# Mutating a nanobody against a DUF4298 protein

The target, a DUF4298 domain-containing protein from *Peptostreptococcus russellii*: MKIRNEKYEEQLARVIHMEEICDRVIEALLSKEDVYKNLKILKSQIQELKAYYEGPDWLEDFDADRRELFPKDLKRGILAEDTLYNLLYDVDKVLRIKGK

The starting nanobody: QVQLQESGGGLVQPGGSLRLSCAASGSDSIPKYTGWYRQDPGKGRELVALILKRGTTRYAGSVKGRFTISRDNAKNTVYLEMSSLKPEDTAVYYCNAEYQISPGVSEDFWGQGTQVTVSS

Predicted complex (target, then binder):
Amino acid sequence: MKIRNEKYEEQLARVIHMEEICDRVIEALLSKEDVYKNLKILKSQIQELKAYYEGPDWLEDFDADRRELFPKDLKRGILAEDTLYNLLYDVDKVLRIKGK
Amino acid sequence: QVQLQESGGGLVQPGGSLRLSCAASGSDSIPKYTGWYRQDPGKGRELVALILKRGTTRYAGSVKGRFTISRDNAKNTVYLEMSSLKPEDTAVYYCNAEYQISPGVSEDFWGQGTQVTVSS
């Protein structure tokens, strides 16, 4: 948590950004209004979150979190093993009802 | 008490293939995740592959497309299939798994490591 380099700053900024996207998707899934429409508004952000979770960046951040390199008070629930899996599964369930 | 035993390392030519095994004993449960780390003398340890309890797999960019992690629950064994091996893949490979040992309590376990050497 005390090494300040370009990689750390990139990882920290990325986690903050992805947590914000995650929060918006959760809010859409919990909305009382048209959940499908609210998720479609977030399409590009959902794609960004999928690319993150499915690519090497998530693994790098997961490893950094296990090594306790992030601040203790950082919101980083997306780095838990199943958080993004479950979120994206719920998103796909809503979106697939209309497509398949 | 969980014990992890790696096997399958060795000397191989560039472009070759190896399969590493990480056999778990001392628990009937599936760990929260199992990961393969590699350690090169003079450099830091690198997490190269991860398999989650649910079966989801993830890879470091340096090995994606060349390495495959998989699990055989009947044998309590996790595999790392390595292909298109390069000299840069030379390292001691360790498996690591995190098990929930009681409610709200998890513990990491490590194997002893297996050497992979890629050399012409």
């Amino acid at each position: 948590m005390k090494i300040r380099n370009e990689k750390y700053e990139e990882q920290l900024a990325r986690v903050i950004h992805m947590e914000e996207i995650c929060d918006r998707v959760i809010e859409a899934l919990l909305s009382k209004e048209d959940v499908y429409k609210n998720l479609k508004i977030l399409k590009s952000q959902i794609q960004e979150l999928k690319a993150y979770y499915e690519g090497p960046d998530w693994l790098e951040d997961f490893d950094a979190d296990r090594r306790e390199l992030f601040p203790k008070d950082l919101k980083r629930g997306i780095l838990a093993e199943d958080t993004l899996y479950n979120l994206l599964y719920d998103v796909d369930k809503v979106l697939r009802i209309k497509g398949k | 008490q969980v014990q992890l035993q790696e096997s399958g390392g060795g000397l191989v030519q560039p472009g070759g293939s190896l399969r590493l095994s990480c056999a778990a004993s001392g628990s009937d449960s599936i760990p929260k995740y199992t990961g393969w780390y590699r350690q090169d003398p003079g450099k830091g340890r690198e997490l190269v592959a991860l398999i989650l309890k649910r079966g989801t797999t993830r890879y470091a960019g340096s090995v994606k497309g060349r390495f495959t992690i998989s699990r055989d629950n009947a044998k309590n064994t996790v595999y790392l299939e390595m292909s298109s091996l390069k000299p840069e893949d030379t390292a001691v490979y360790y498996c690591n798994a995190e098990y929930q040992i009681s409610p709200g309590v998890s513990e990491d376990f490590w194997g002893q490591g297996t050497q992979v050497t890629v050399s012409s």

The site is mostly helical. The target's W58, L59 and F62 form a hydrophobic patch, with Y53 and Y85 nearby. Charged residues surround it, including D63, R66 and R67 on a helix and E81 and D82 in a loop. The nanobody meets this surface with its binding loops (CDRs) and part of its framework.

Every structure and binding outcome here comes from computation, not measurement. Each design mutates the running best, initially the starting nanobody. Numbering is sequential along each chain and follows no antibody scheme.

## Design 1: K32R/Y33K

If K32R/Y33K is engineered into the nanobody, the target is predicted to find it a far looser partner. Both positions are in CDR1, where K32 forms a salt bridge with the target's E81, and Y33 packs against the target's F62 and R66 and hydrogen-bonds to the latter. The variant has no reliable pose. Trading an aromatic ring for a positive charge beside an arginine is a plausible cause, though K32R may contribute.

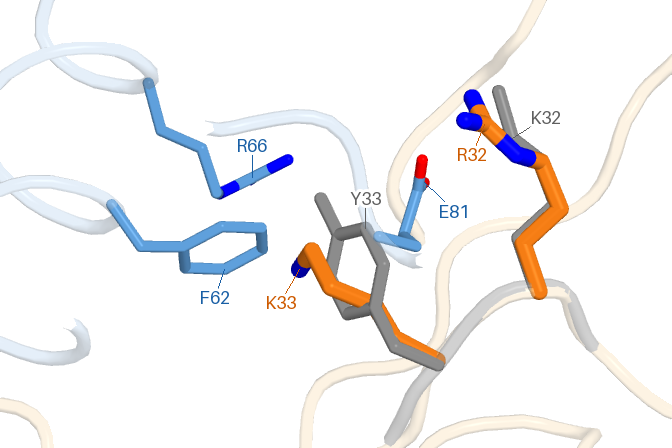
K32R/Y33K laid onto the earlier design's pose near the target's F62, R66 and E81, with old side chains gray, new ones orange and target residues blue. These views use one predicted model apiece and draw its polar contacts as dashes; the text goes by what most predictions agree on, which may be fewer bonds.

## Design 2: V105I

The binder with V105I is expected to match the running best. Neither valine nor isoleucine at this CDR3 position makes steady contact with the target, so the extra methyl group apparently has nothing to grip. V105 stays.

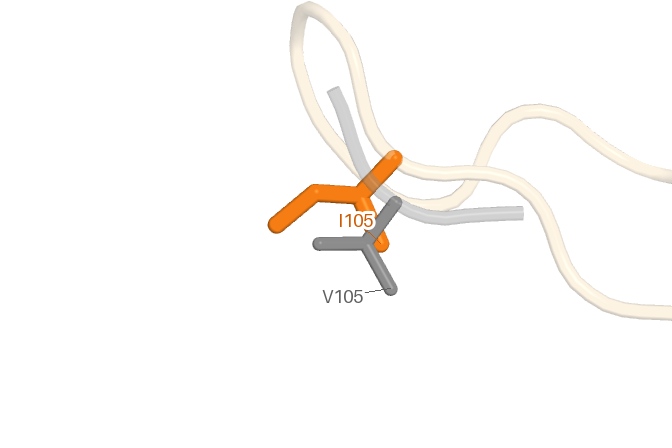
V105I, with no target residue close enough to draw.

## Design 3: R54K/D108E

R54K/D108E likely leaves complex formation unaffected. In CDR2, R54 forms a salt bridge with the target's D82, packs on its Y85 and hydrogen-bonds to its N86. Lysine loses the salt bridge here but keeps the rest. In CDR3, E108 preserves D108's salt bridge to the target's R66, while the binder's L47 gains contact with the target's F62. Both mutations conserve charge, and neither is kept.

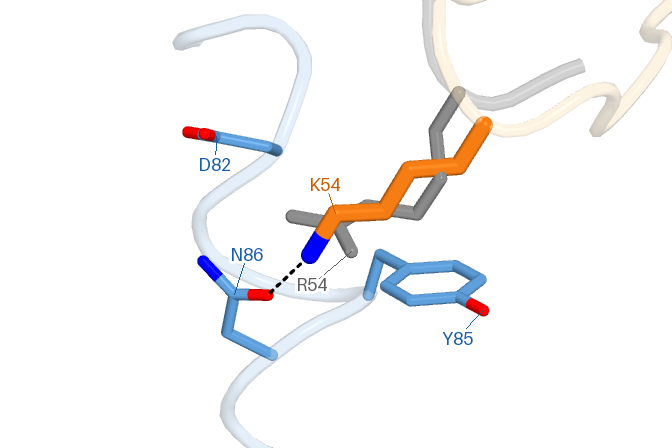
R54K beside the target's D82, Y85 and N86.

## Design 4: L52V

Carrying L52V, the nanobody is predicted to bind better, and it becomes the running best. This CDR2 residue packs against the target's E81 before and after. Elsewhere, the binder's L47 gains the target's F62, K32 loses its salt bridge but still touches E81, and R58 loses contact with the target's E54. The smaller side chain may let the loop settle more comfortably, but these contacts do not clearly explain the gain.

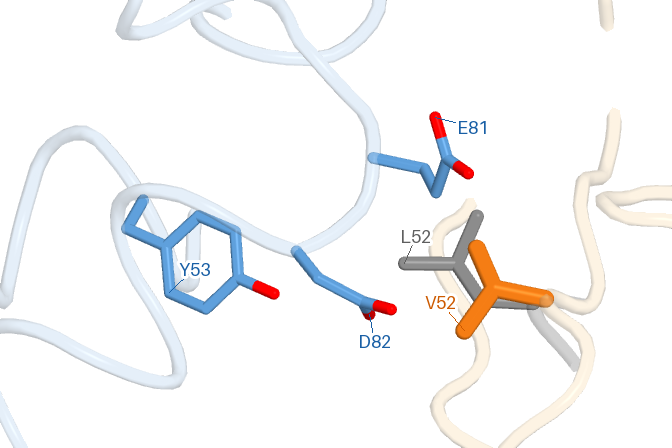
L52V with the target's Y53, E81 and D82.

## Design 5: K32R/L50F

K32R/L50F, applied to the running best, yields a far looser binder in the prediction. L50, in CDR2, normally sits against the target's W58, L59 and F62, while K32 rests on the target's E81. No dependable pose emerges for the variant. A rigid phenyl ring may crowd the hydrophobic patch, although this pair cannot separate the two mutations.

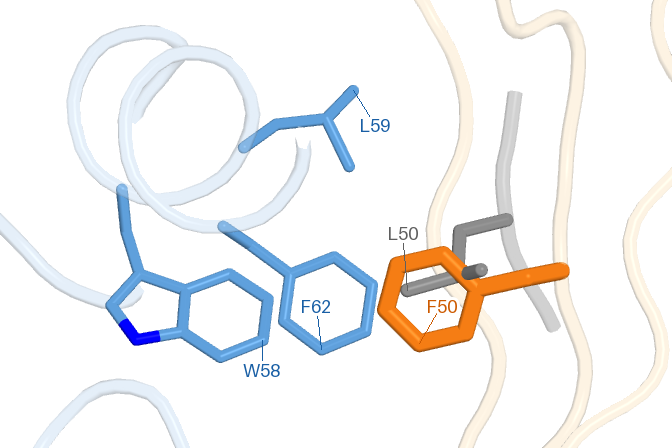
L50F against the target's W58, L59 and F62.

## Design 6: L50Y

For the L50Y variant, the computed verdict is a severely impaired binder. This time the loss belongs to position 50 alone. Leucine's fit against the target's W58, L59 and F62 gives way to an uncertain pose. An aromatic patch does not necessarily welcome another ring, and tyrosine is probably too bulky for this space.

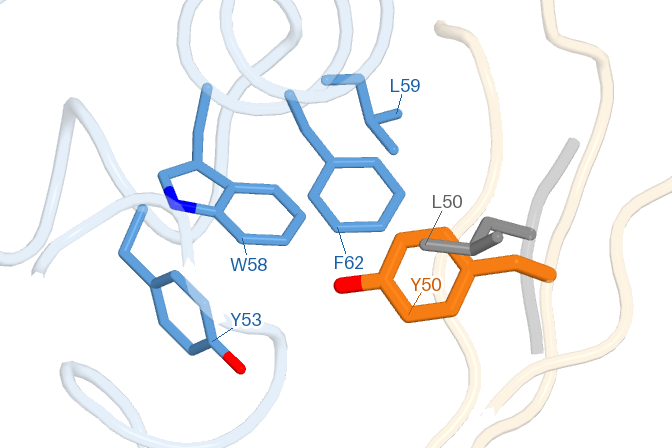
L50Y among the target's Y53, W58, L59 and F62.

## Design 7: T56P/E98R

With T56P/E98R engineered in, the target is expected to find the nanobody a tighter partner. In CDR2, T56 only grazes the target's Y53 and Y85, whereas proline packs against Y85, a pairing that often suits proline and aromatic rings. The binder's R58 also regains the target's E54.

The CDR3 change looks unfavorable: E98 has a salt bridge with the target's R66, and R98 puts a like charge there. The binder's Y37 also loses its hydrogen bond to the target's D63. Proline's packing may outweigh these costs, but neither mutation is tested alone. Both carry forward.

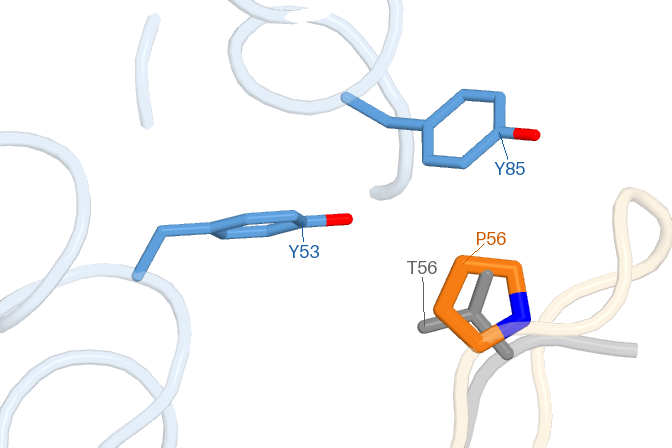
T56P beside the target's Y53 and Y85.

## Design 8: L50M/Y59S

The binder with L50M/Y59S is predicted to underperform the running best. Methionine touches the same target residues as leucine, W58, L59 and F62. The binder's position 59, also in CDR2, only brushes the target's P56 and L59 as either tyrosine or serine. The binder's R58 loses the target's E54 again. Flexible methionine may fit less snugly than branched leucine, but the contacts leave the cause open.

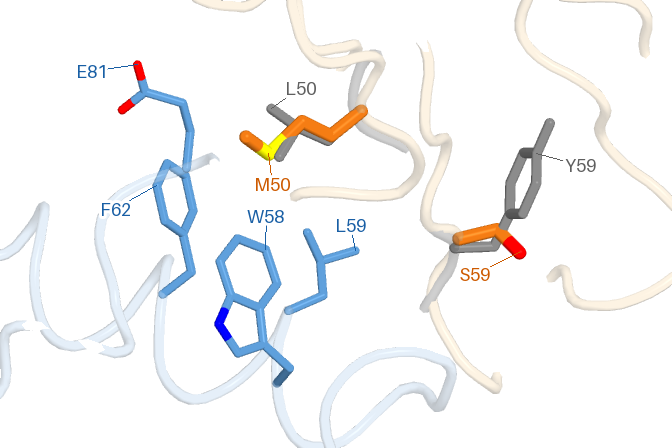
L50M/Y59S with the target's W58, L59, F62 and E81.

## Design 9: R54K/R58N

R54K/R58N likely favors complex formation, and it becomes the running best. Here K54 keeps all of arginine's interactions with the target's D82, Y85 and N86.

At CDR2 position 58, arginine lies across the target's Y53, E54, W58 and L59 and hydrogen-bonds to the backbone of Y53. Asparagine retains only the packing on L59, but bonds to the backbone of both Y53 and G55. The binder's P56 also gains the target's Y53. A short amide seems well suited to this backbone, although R54K may share the credit.

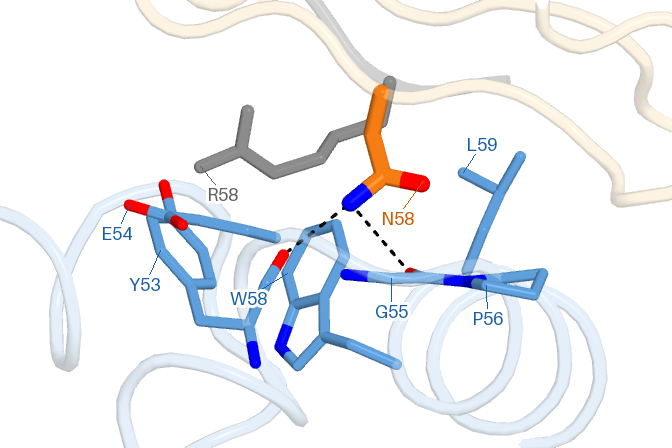
R58N near the target's Y53, E54, G55, P56, W58 and L59.

## Design 10: K54M/N58V

Carrying K54M/N58V, the nanobody is expected to bind worse than the running best. Methionine still packs on the target's Y85 but loses the polar links to D82 and N86. Valine packs on the target's W58 and L59 but gives up the backbone hydrogen bonds. The binder's P56 also loses the target's Y53, and framework K64 loses a hydrogen bond to the backbone of the target's E54. Hydrophobic contact seems a poor substitute for these polar interactions.

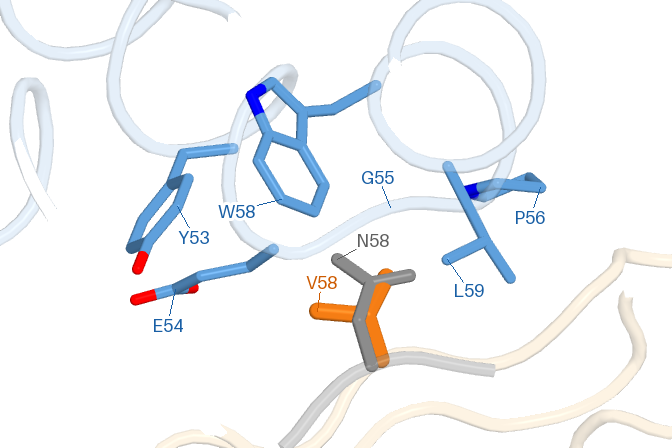
N58V near the target's Y53, E54, G55, P56, W58 and L59.

## Design 11: L50F/N58D

Applied to the running best, L50F/N58D gives a far looser modelled binder. No trustworthy pose remains to replace L50's hydrophobic packing and N58's backbone bonds. The ring at position 50 is again suspect. Aspartate also lacks asparagine's side-chain hydrogen-bond donor and adds negative charge near the target's E54, so either mutation could do harm.

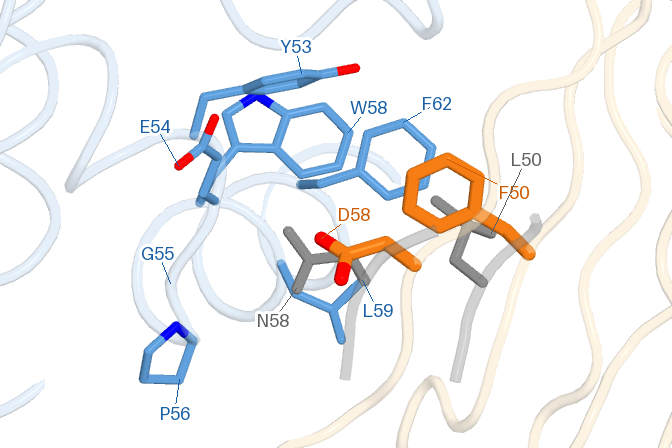
L50F/N58D with the target's Y53, E54, G55, P56, W58, L59 and F62.

## Design 12: Y33S/K54T

The predicted verdict on Y33S/K54T is an impaired binder. By now Y33 spans the target's F62, R66 and E81. Serine reaches only E81, to which it hydrogen-bonds. Threonine at 54 keeps the target's Y85 but loses D82 and N86. The binder's K32 recovers its salt bridge with E81, while K64 loses its backbone bond. Both new side chains are probably too short to do their predecessors' jobs.

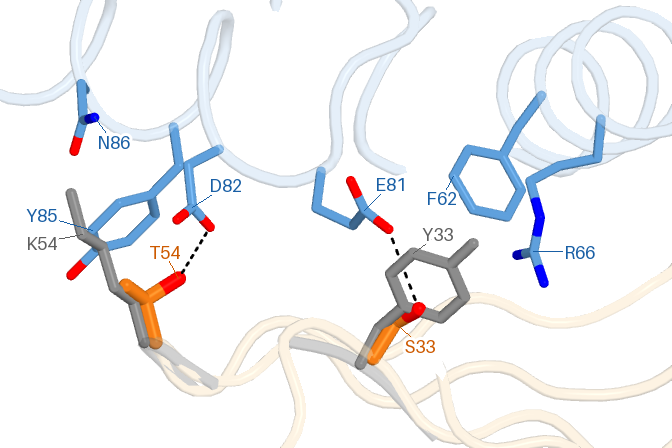
Y33S/K54T with the target's F62, R66, E81, D82, Y85 and N86.

## Design 13: Y33R/Y59H

If Y33R/Y59H is introduced, the target should find the nanobody a much looser partner, according to the prediction. Arginine keeps the packing on the target's F62 and E81 and adds a salt bridge with E81. However, it replaces tyrosine's hydrogen bond to the target's R66 with a close like charge. Histidine at 59 remains peripheral, and the binder's K32 and K64 lose their contacts. Repulsion and the missing ring plausibly cost more than the salt bridge returns.

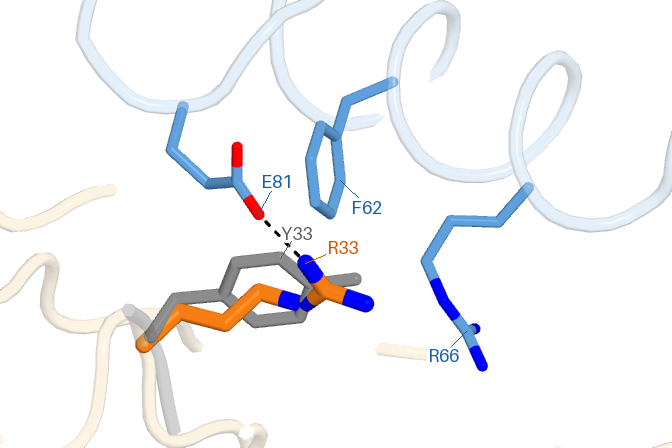
Y33R among the target's F62, R66 and E81.

## Design 14: K32N

The binder with K32N matches the running best in the calculation. Lysine packs against the target's E81, and asparagine hardly reaches it. That contact, and the positive charge, therefore appear dispensable in this design. K32 stays.

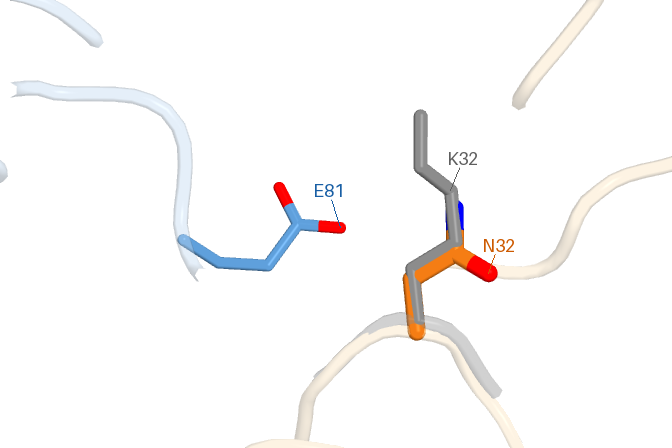
K32N beside the target's E81.

## Design 15: L50E

L50E likely disfavors complex formation strongly. The variant finds no convincing pose. Glutamate would bring a charge against the target's W58, L59 and F62, where leucine packs. Shedding water from a carboxylate is costly, and this hydrophobic patch probably offers little in return.

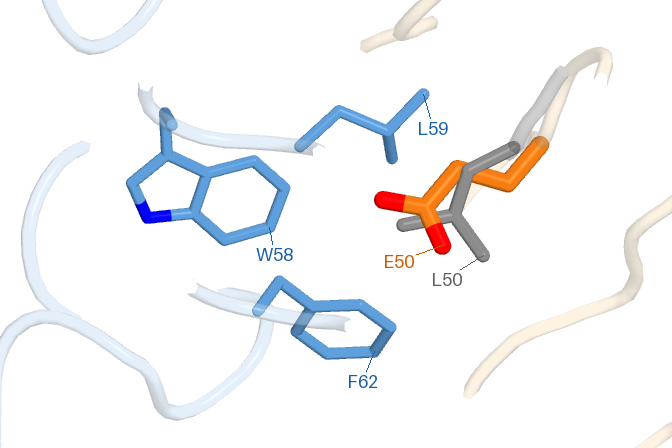
L50E laid onto the earlier design's pose, near the target's W58, L59 and F62.

## Design 16: Y33K/P56F

Carrying Y33K/P56F, the nanobody is predicted to bind far worse than the running best. Its pose is unresolved. Lysine again replaces the tyrosine beside the target's F62, R66 and E81, while phenylalanine replaces the compact proline against the target's Y53 and Y85. The earlier results make Y33K a likely contributor, but the effect of P56F cannot be separated out.

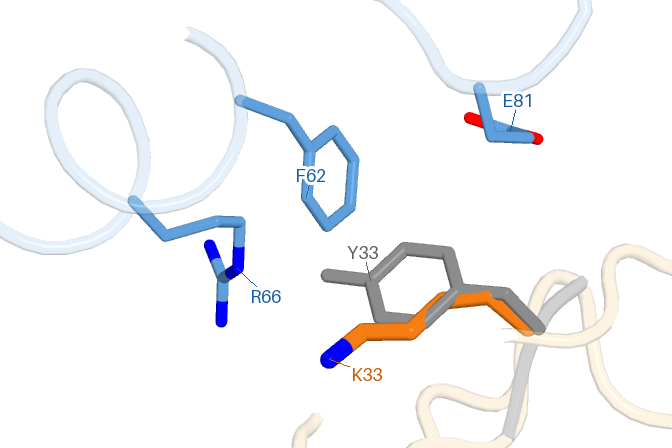
Y33K laid onto the earlier design's pose, near the target's F62, R66 and E81.

## The best design

Design 9 is the best overall, carrying L52V/R54K/T56P/R58N/E98R. It is predicted to bind far better than the starting nanobody, with a confidently modelled interface.

Its sequence: QVQLQESGGGLVQPGGSLRLSCAASGSDSIPKYTGWYRQDPGKGRELVALIVKKGPTNYAGSVKGRFTISRDNAKNTVYLEMSSLKPEDTAVYYCNARYQISPGVSEDFWGQGTQVTVSS

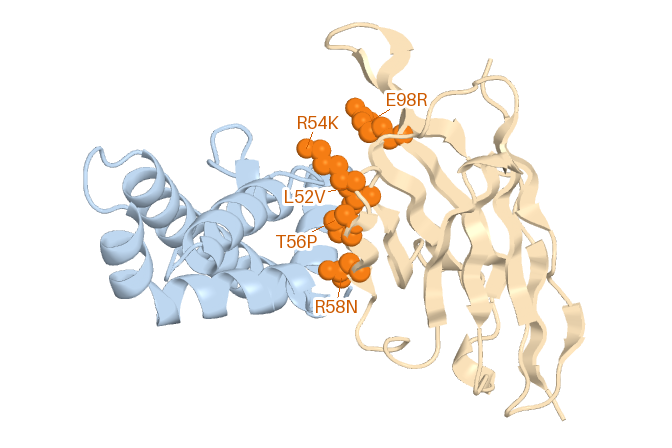
The final complex, with the target pale blue, the binder pale orange and the side chains that differ from the start as orange spheres.

## What this target wants from a binder

The predictions favor a medium-sized, branched hydrophobic side chain against the target's W58, L59 and F62. The binder's L50 supplies it, with framework L47 packing alongside. They also favor tyrosine at binder position 33, which packs on the target's F62 and hydrogen-bonds to its R66 without adding charge.

In the rest of CDR2, the favored combination is a small valine at 52, a long, positive side chain at 54 for the target's D82, Y85 and N86, proline at 56 against its tyrosines, and asparagine at 58 for its backbone. Only valine's benefit is shown in isolation.

An acidic residue at binder position 108 pairs with the target's R66, and framework R45 and K64 add hydrogen bonds involving backbone atoms. Binder position 32 accepts asparagine, and 105 accepts isoleucine. R98 is present in the best design, but nothing shows that it helps.

The predictions argue against aromatic rings or negative charge at binder position 50, and against positive or very small side chains at 33. Designs that strip the polar interactions from 54 and 58 also fare worse, even when hydrophobic contact remains.